Client: What is the target, and where is its site?

Consultant: It is RsfS, a ribosomal silencing factor from Actinomycetota. The site spans strands, loops and a helical stretch, mixing aromatic and aliphatic side chains with charged ones.

Client: Here is the target sequence: MTAPRASAPIEPAQLADLVANYASDVKAQDIVELDLRGVLGYTDYFVVATGGSDRQVKAIHDRIHENMKKDHGLLPRRVEGVSESRWILMDYLDVIVHIFTAEAREYYRLEQLWGEAPKREIE

And here is the starting minibinder: MSELVKKALELVKRIMAKRDDPDEEDYEELARVLDEIDFEELKELWKEAWYSLSFAMRGAFEVVERKQ

Structure prediction before any mutation:
């Protein structure tokens, strides 16, 4: 799926790529896009990323939030977990972002729950 | 719907109703339930209550960490 012409809304797959690339820009680890169309009724993609510390998890959140707003005029509908920064959730409707410390990511195994979903790793 | 899923949904609802100051005991009980449910049950929880579940699981994770 490709983005339509420049004045059109951002396609969900393109939105997931933007988020993942912003996370990559601040050296988030193990960035994964999960394609959940037809699996979950409330979103199209999860983007999952790991920060090496709670401070890096916060920094990943900040980069995504700032650049989505600045570059695309998009704000998340909901954000949870920023104060502890062990698991931050950012709800961009078609894309839900999950930013974990490594310990939290192992504990919840969120991407393993949807292991049958198509998955794409971002370098 | 299994009994564990029903219990988890009840706990999640209770935690969300008190989200400004949830009871630690509710988080402890949710952690026990989550430790017992299987993959299909956990998927059902995510489909039924994904947002509330994400909030409640975060609190349960913190409680489990403190007790280690």
């Amino acid at each position: 799926m490709t983005a339509p012409r420049a004045s059109a809304p951002i396609e969900p797959a393109q939105l997931a790529d933007l988020v993942a690339n912003y996370a990559s820009d601040v050296k988030a680890q193990d960035i994964v896009e999960l394609d959940l169309r037809g699996v979950l009724g409330y979103t199209d993609y999860f983007v999952v990323a790991t920060g090496g510390s709670d401070r890096q998890v916060k920094a990943i959140h900040d980069r995504i939030h700032e650049n989505m707003k600045k570059d695309h005029g998009l704000l998340p509908r909901r954000v949870e977990g920023v104060s502890e920064s062990r698991w931050i959730l950012m709800d961009y409707l078609d894309v839900i972002v999950h930013i974990f410390t490594a310990e939290a990511r192992e504990y919840y195994r969120l991407e393993q729950l949807w292991g049958e979903a198509p998955k794409r790793e971002i370098e | 719907m299994s009994e564990l899923v029903k219990k988890a949904l009840e706990l999640v609802k209770r935690i969300m109703a008190k989200r400004d100051d949830p009871d630690e005991e509710d988080y402890e009980e949710l952690a026990r339930v989550l430790d017992e449910i299987d993959f299909e049950e956990l998927k059902e929880l995510w489909k039924e209550a994904w947002y509330s579940l994400s909030f409640a699981m975060r609190g349960a994770f913190e409680v489990v960490e403190r007790k280690q």

Consultant: However plausible they look, all structures and binding outcomes here are computed, not measured. Each round makes substitutions in the incumbent, the best binder so far, and is judged against it. The starting design has no reliable placement on the target, so I cannot say what its residues touch.

Client: Tighter or looser binding after Ser54Tyr and Arg58Asn, in the binder's fourth helix?

Consultant: Neither, really, by prediction. Adding a ring and removing a positive charge leaves the placement uncertain, and the start remains the incumbent.

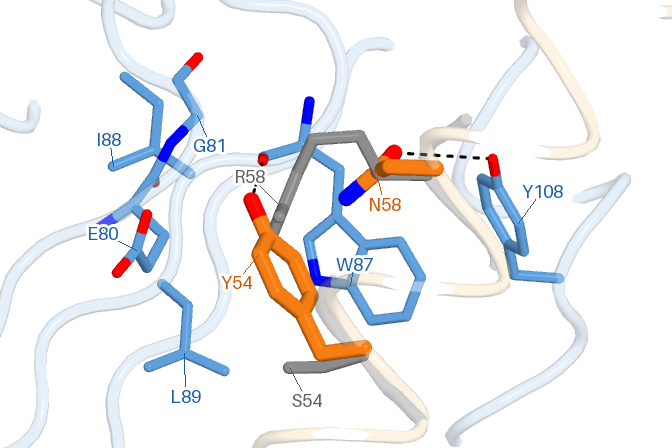
Ser54Tyr and Arg58Asn, with old side chains gray, new ones orange and target residues, including Glu80, Trp87 and Tyr108, blue. In every panel, a dashed line is a polar contact in that particular model; the description keeps to bonds found in a majority of the models.

Client: Tell me whether Lys47Ser in the third helix, with Phe61Ile in the fourth, affects binding.

Consultant: It seems to: predicted binding weakens. The pair removes a charge and an aromatic ring, and there are no dependable contacts to show which matters.

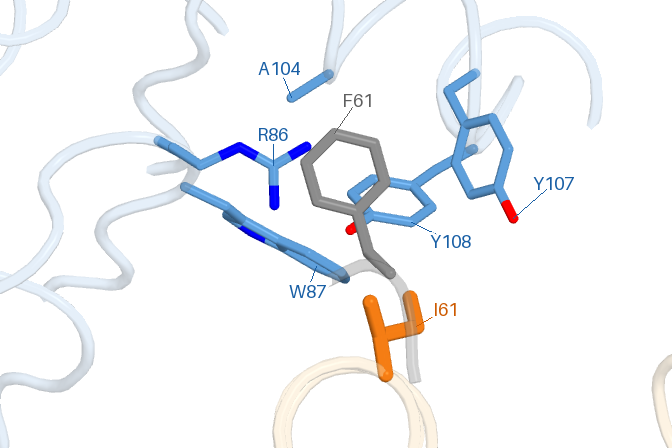
Phe61Ile near target Arg86, Trp87, Tyr107 and Tyr108.

Client: How should the variant with Met57Arg and Phe61Lys, both in the fourth helix, rank against the incumbent?

Consultant: Below it in predicted binding, with no settled pose. Turning two hydrophobic side chains into positive ones may remove surface suited to burial.

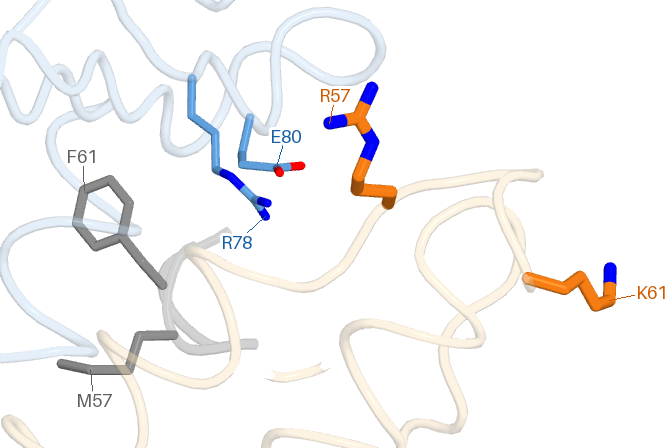
Met57Arg and Phe61Lys near target Arg78 and Glu80, with the old binder laid onto the new pose.

Client: Do Trp46Leu in the third helix and Tyr51Phe in the fourth favour binding or disfavour it?

Consultant: They disfavour it in the model. Losing the broad indole or the tyrosine hydroxyl could be responsible, but the placement is too uncertain to tell.

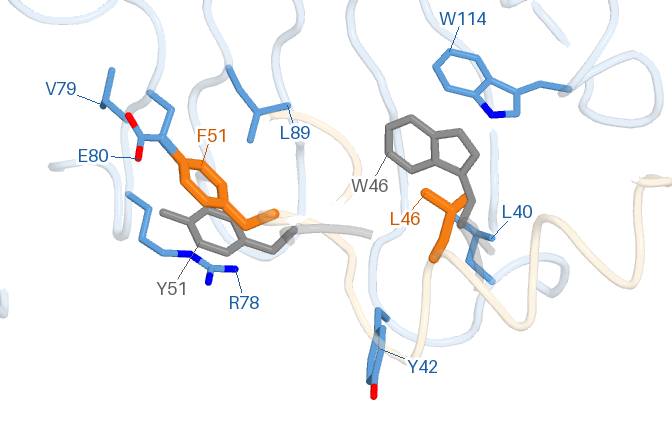
Trp46Leu and Tyr51Phe near target Tyr42, Glu80, Leu89 and Trp114.

Client: State how Lys43Arg in the third helix and Trp50Ile in the fourth alter the interaction.

Consultant: The predicted interaction is diminished. The first keeps its charge while the second gives up a large ring system, the more drastic change, though no trustworthy contacts assign the blame.

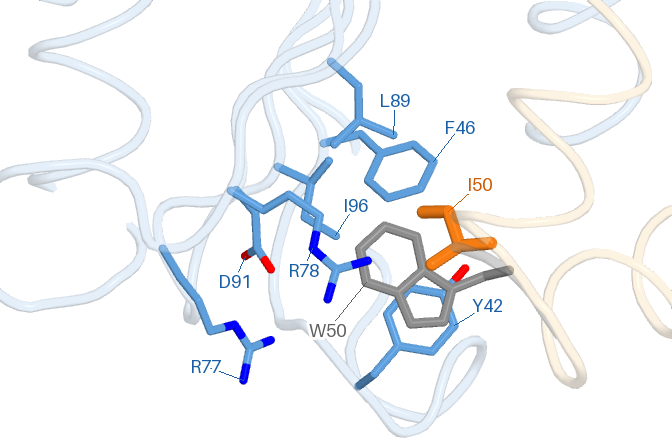
Trp50Ile near target Tyr42, Leu89, Asp91 and Ile96.

Client: Tighter or looser after Trp50Pro and Phe61Pro?

Consultant: Looser, as computed, and without a clear pose. Proline lacks the backbone hydrogen that helical bonding needs, so the pair may distort the fourth helix as well as stripping it of aromatic rings.

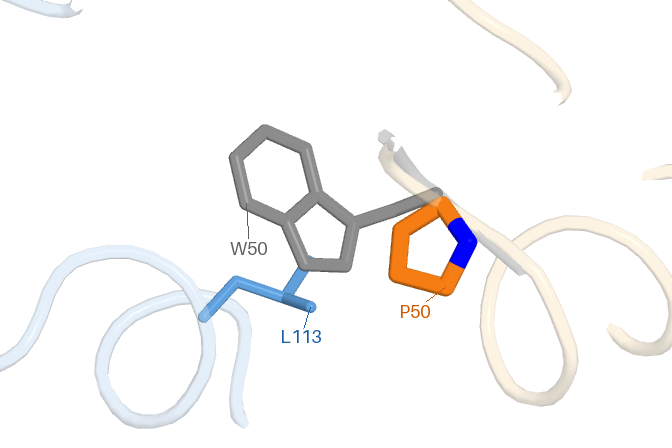
Trp50Pro near target Leu113, with the old binder laid onto the new pose.

Client: Tell me whether Phe61Glu alone affects binding.

Consultant: It seems to: modelled binding weakens. The contacts are unresolved, but this single substitution suggests that position 61 prefers a ring to a carboxylate, consistent with the earlier pairs that replace it.

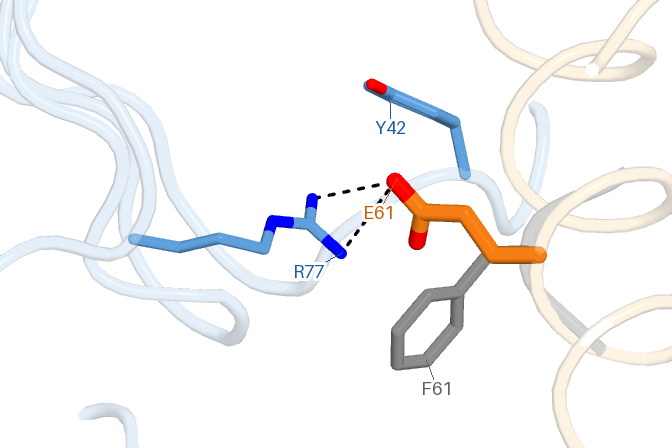
Phe61Glu near target Tyr42 and Arg77, with the old binder laid onto the new pose.

Client: Where does Met57Phe rank against the incumbent?

Consultant: Below it, by prediction. Hydrophobicity alone seems insufficient here. Methionine's flexible chain may fit where a rigid ring cannot, although no reliable structure supports that inference.

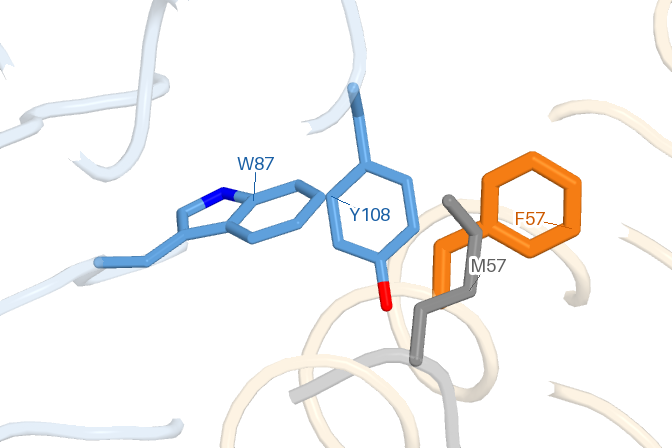
Met57Phe near target Trp87 and Tyr108.

Client: Does Lys43Phe, with Phe55Lys in the fourth helix, favour binding or disfavour it?

Consultant: It is predicted to disfavour it. The composition is unchanged, so the location of ring and charge presumably matters. The pose is too doubtful to say more.

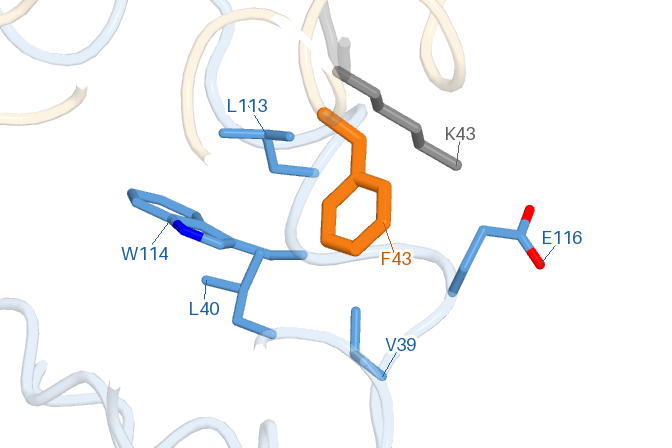
Lys43Phe near target Leu40, Leu113 and Trp114.

Client: State how Lys47Trp alters the interaction.

Consultant: It leaves the computed interaction about the same and the placement unsettled. A large aromatic side chain apparently offers little here, and it is not kept.

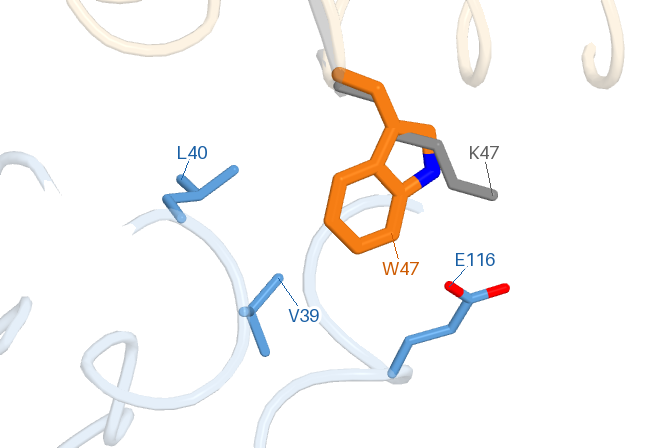
Lys47Trp near target Val39, Leu40 and Glu116, with the old binder laid onto the new pose.

Client: Tighter or looser after Trp46Phe and Val64Pro?

Consultant: Looser, the prediction says, with no firm contacts to explain it. Either the smaller ring or a proline late in the fourth helix could be the cause.

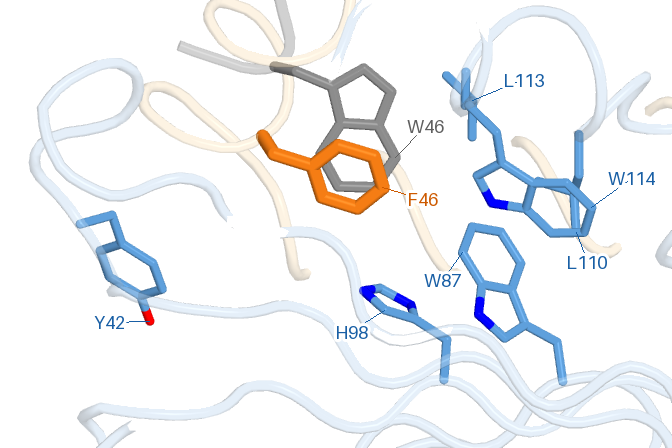
Trp46Phe near target Tyr42, Trp87, His98 and Trp114.

Client: Tell me whether Met57Leu and Val64Ile affect binding.

Consultant: They seem to: expected binding weakens, and the pose stays uncertain. Branched leucine may be a poor stand-in for methionine, in line with the other replacements at 57, but Val64Ile could contribute. The start is still the incumbent.

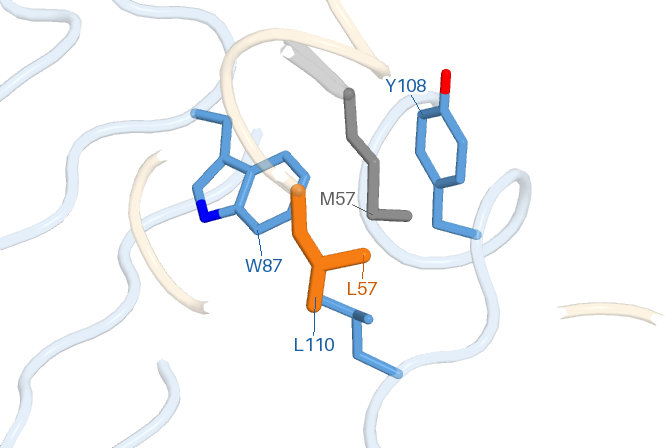
Met57Leu near target Trp87, Tyr108 and Leu110.

Client: How should Arg58Met rank against the incumbent?

Consultant: Far above it in predicted binding. The binder now takes a well-defined pose, with Met58 lying against target Glu80, Gly81 and Trp87. A flexible nonpolar chain probably suits the surface formed by the glycine and the indole, where arginine's charge would be costly to bury despite the nearby glutamate. Removing the charge may not suffice, since polar asparagine, alongside Ser54Tyr, brings no gain. This variant becomes the incumbent.

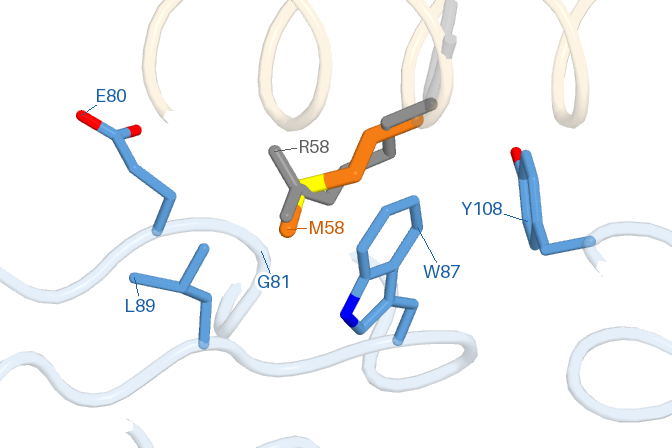
Arg58Met near target Glu80, Gly81 and Trp87.

Client: Binder Trp50 rests against target Tyr42, Leu89, Asp91 and Ile96, and Met58 has the contacts you just gave. Do Trp50His and Met58Ser favour binding or disfavour it?

Consultant: They strongly disfavour it in the model, and the defined pose is lost. Both replacements are smaller and more polar, so they probably cover the target's hydrophobic strand residues poorly. Their shares of the loss cannot be separated.

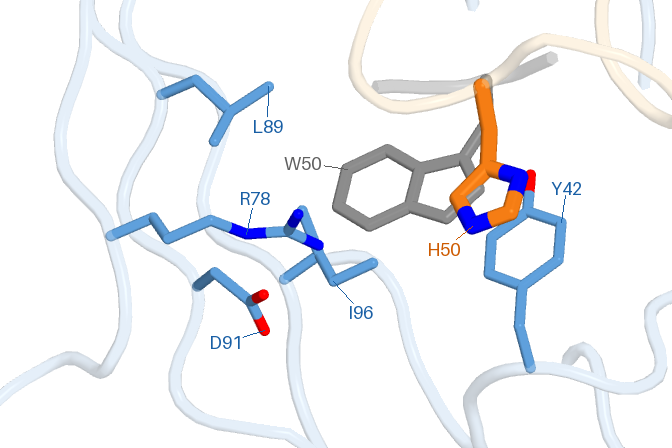
Trp50His near target Tyr42, Leu89, Asp91 and Ile96, with the variant laid onto the earlier design's pose.

Client: State how Met58Phe and Phe61Pro alter the interaction. Beforehand, binder Met58 meets target Glu80, Gly81 and Trp87, while binder Phe61 touches target Arg86, Ala104, Tyr107 and Tyr108.

Consultant: The predicted interaction is greatly diminished, and no dependable placement remains. A rigid ring may crowd position 58, while proline removes the aromatic packing at 61 and may bend the helix. This round cannot judge phenylalanine at 58 separately, and neither substitution is kept.

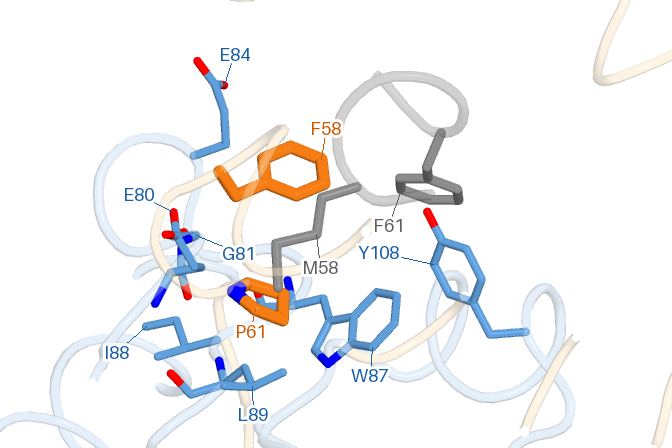
Met58Phe and Phe61Pro near target Glu80, Trp87 and Tyr108, with the variant laid onto the earlier design's pose.

Client: Binder Leu42, in the third helix, touches target Leu113, and binder Glu65, in the fourth, forms a salt bridge with target Arg86. Tighter or looser after Leu42Met and Glu65Lys?

Consultant: Tighter, by prediction. Binder Met42 still touches target Leu113, while the reversed charge at 65 changes partners: Lys65 lies against target Glu103 and forms a salt bridge with it. That pairing may be better placed than the old one, though methionine could also improve the fit. Both substitutions pass into the new incumbent.

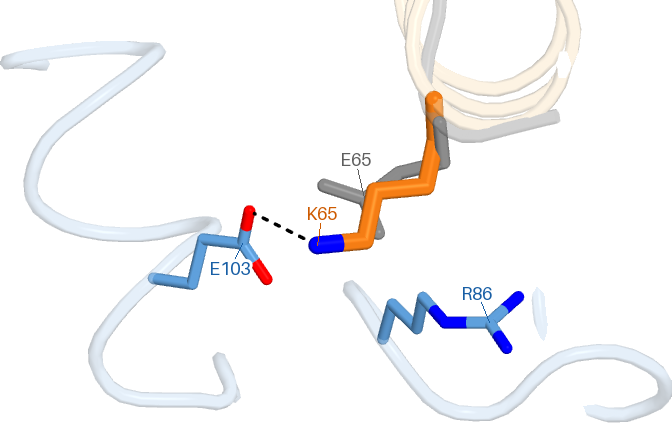
Glu65Lys near target Arg86 and Glu103.

Client: Binder Phe61 now contacts target Arg86, Glu103, Ala104, Tyr107 and Tyr108. Its neighbour Glu62 touches target Arg86, forming a salt bridge, and also the like-charged target Glu84. Tell me whether Phe61Tyr and Glu62Lys affect binding.

Consultant: They seem to: computed binding improves. Binder Tyr61 keeps a ring against target Arg86, Tyr107 and Tyr108, and binder Lys62 now forms a salt bridge with target Glu84. Binder Met58 also reaches target Leu89. Turning repulsion into attraction plausibly outweighs the lost bridge, but the tyrosine's part is not isolated. Both are carried forward.

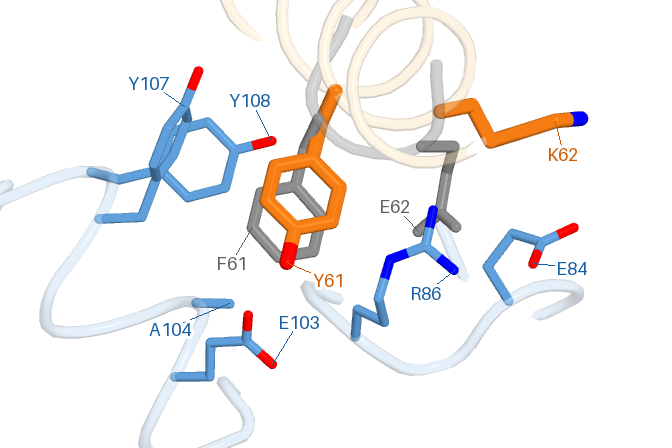
Phe61Tyr and Glu62Lys near target Glu84, Arg86, Tyr107 and Tyr108.

Client: Binder Lys43 lies against target Leu113 and Trp114. How should Lys43Leu rank against the incumbent?

Consultant: Far below it in predicted binding. Leu43 keeps target Leu113 but loses target Trp114, and a new contact between binder Tyr61 and target Ala104 does not compensate. Lysine's long, slender chain and terminal charge may suit the indole better than a short, branched chain does. Arginine and phenylalanine at 43 also appear in losing pairs, so neither charge nor bulk is a proven substitute.

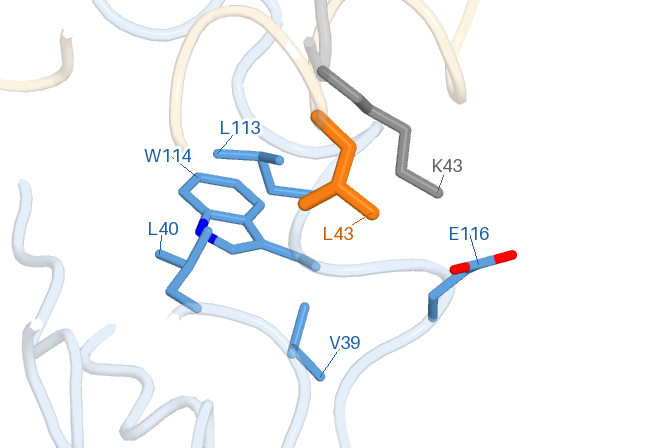
Lys43Leu near target Leu113, Trp114 and Glu116.

Client: Binder Phe39, in the third helix, touches target Leu113, and binder Lys62 pairs with target Glu84. Do Phe39Leu and Lys62Asn favour binding or disfavour it?

Consultant: They disfavour it, as modelled. Leu39 still meets target Leu113. Asn62 touches target Glu84 and hydrogen-bonds to target Arg86, but the salt bridge is gone, and binder Tyr51 loses contact with target Leu89. A neutral hydrogen bond may be a poor exchange for the charge pair, and the smaller side chain at 39 could add to the cost. The incumbent stays.

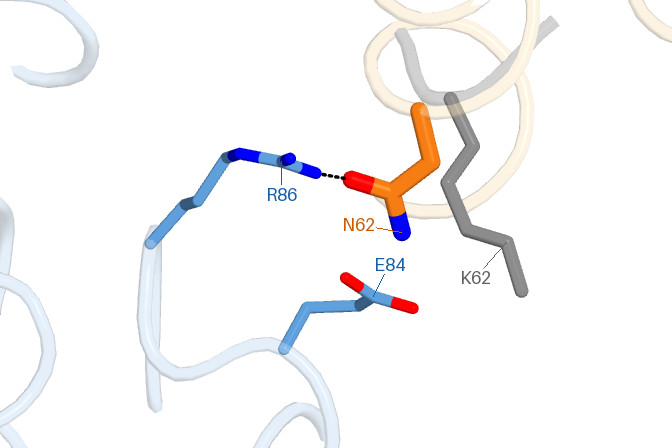
Lys62Asn near target Glu84 and Arg86.

Client: Which design is best overall?

Consultant: The one carrying Leu42Met, Arg58Met, Phe61Tyr, Glu62Lys and Glu65Lys. Its predicted binding is far better than the start's, and its interface is modelled with confidence. Its sequence is: MSELVKKALELVKRIMAKRDDPDEEDYEELARVLDEIDFEEMKELWKEAWYSLSFAMMGAYKVVKRKQ

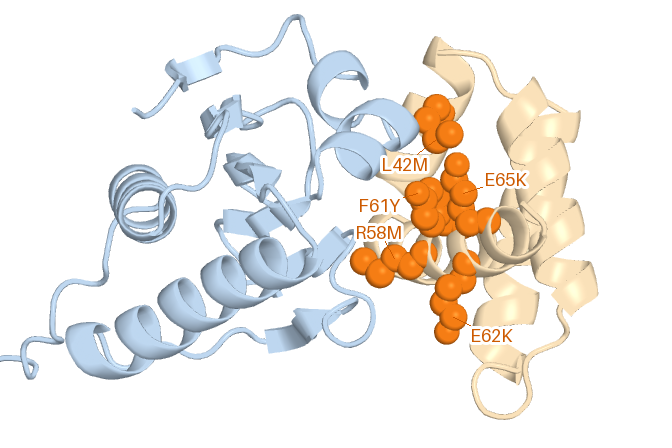
The whole final complex, with the target pale blue, the binder pale orange and side chains that differ from the start as orange spheres.

Client: What does this target want from a binder?

Consultant: The predictions favour a hydrophobic centre presented by the third and fourth helices. The clearest preference is flexible, nonpolar methionine at 58, against target Glu80, Gly81, Trp87 and Leu89. Methionine is also preferred at 57, against target Trp87 and Tyr108, and an aromatic ring at 61, against target Arg86, Tyr107 and Tyr108.

Large rings extend that centre. Binder Trp46 nestles among target Phe46, Trp87, His98, Leu110, Leu113 and Trp114. Binder Trp50 covers target Tyr42, Leu89 and Ile96, and binder Tyr51 hydrogen-bonds to target Glu80. These look worth keeping, although they are only changed in pairs. Binder Phe39, Met42 and Lys43 gather around target Leu113, with the lysine also reaching target Trp114.

At the edge, the predictions favour lysines at 62 and 65, facing target Glu84 and Glu103, though each arrives with a companion substitution. They argue against prolines in the fourth helix, charged or small polar residues in the hydrophobic centre, smaller replacements for the tryptophans, and leucine in place of binder Lys43.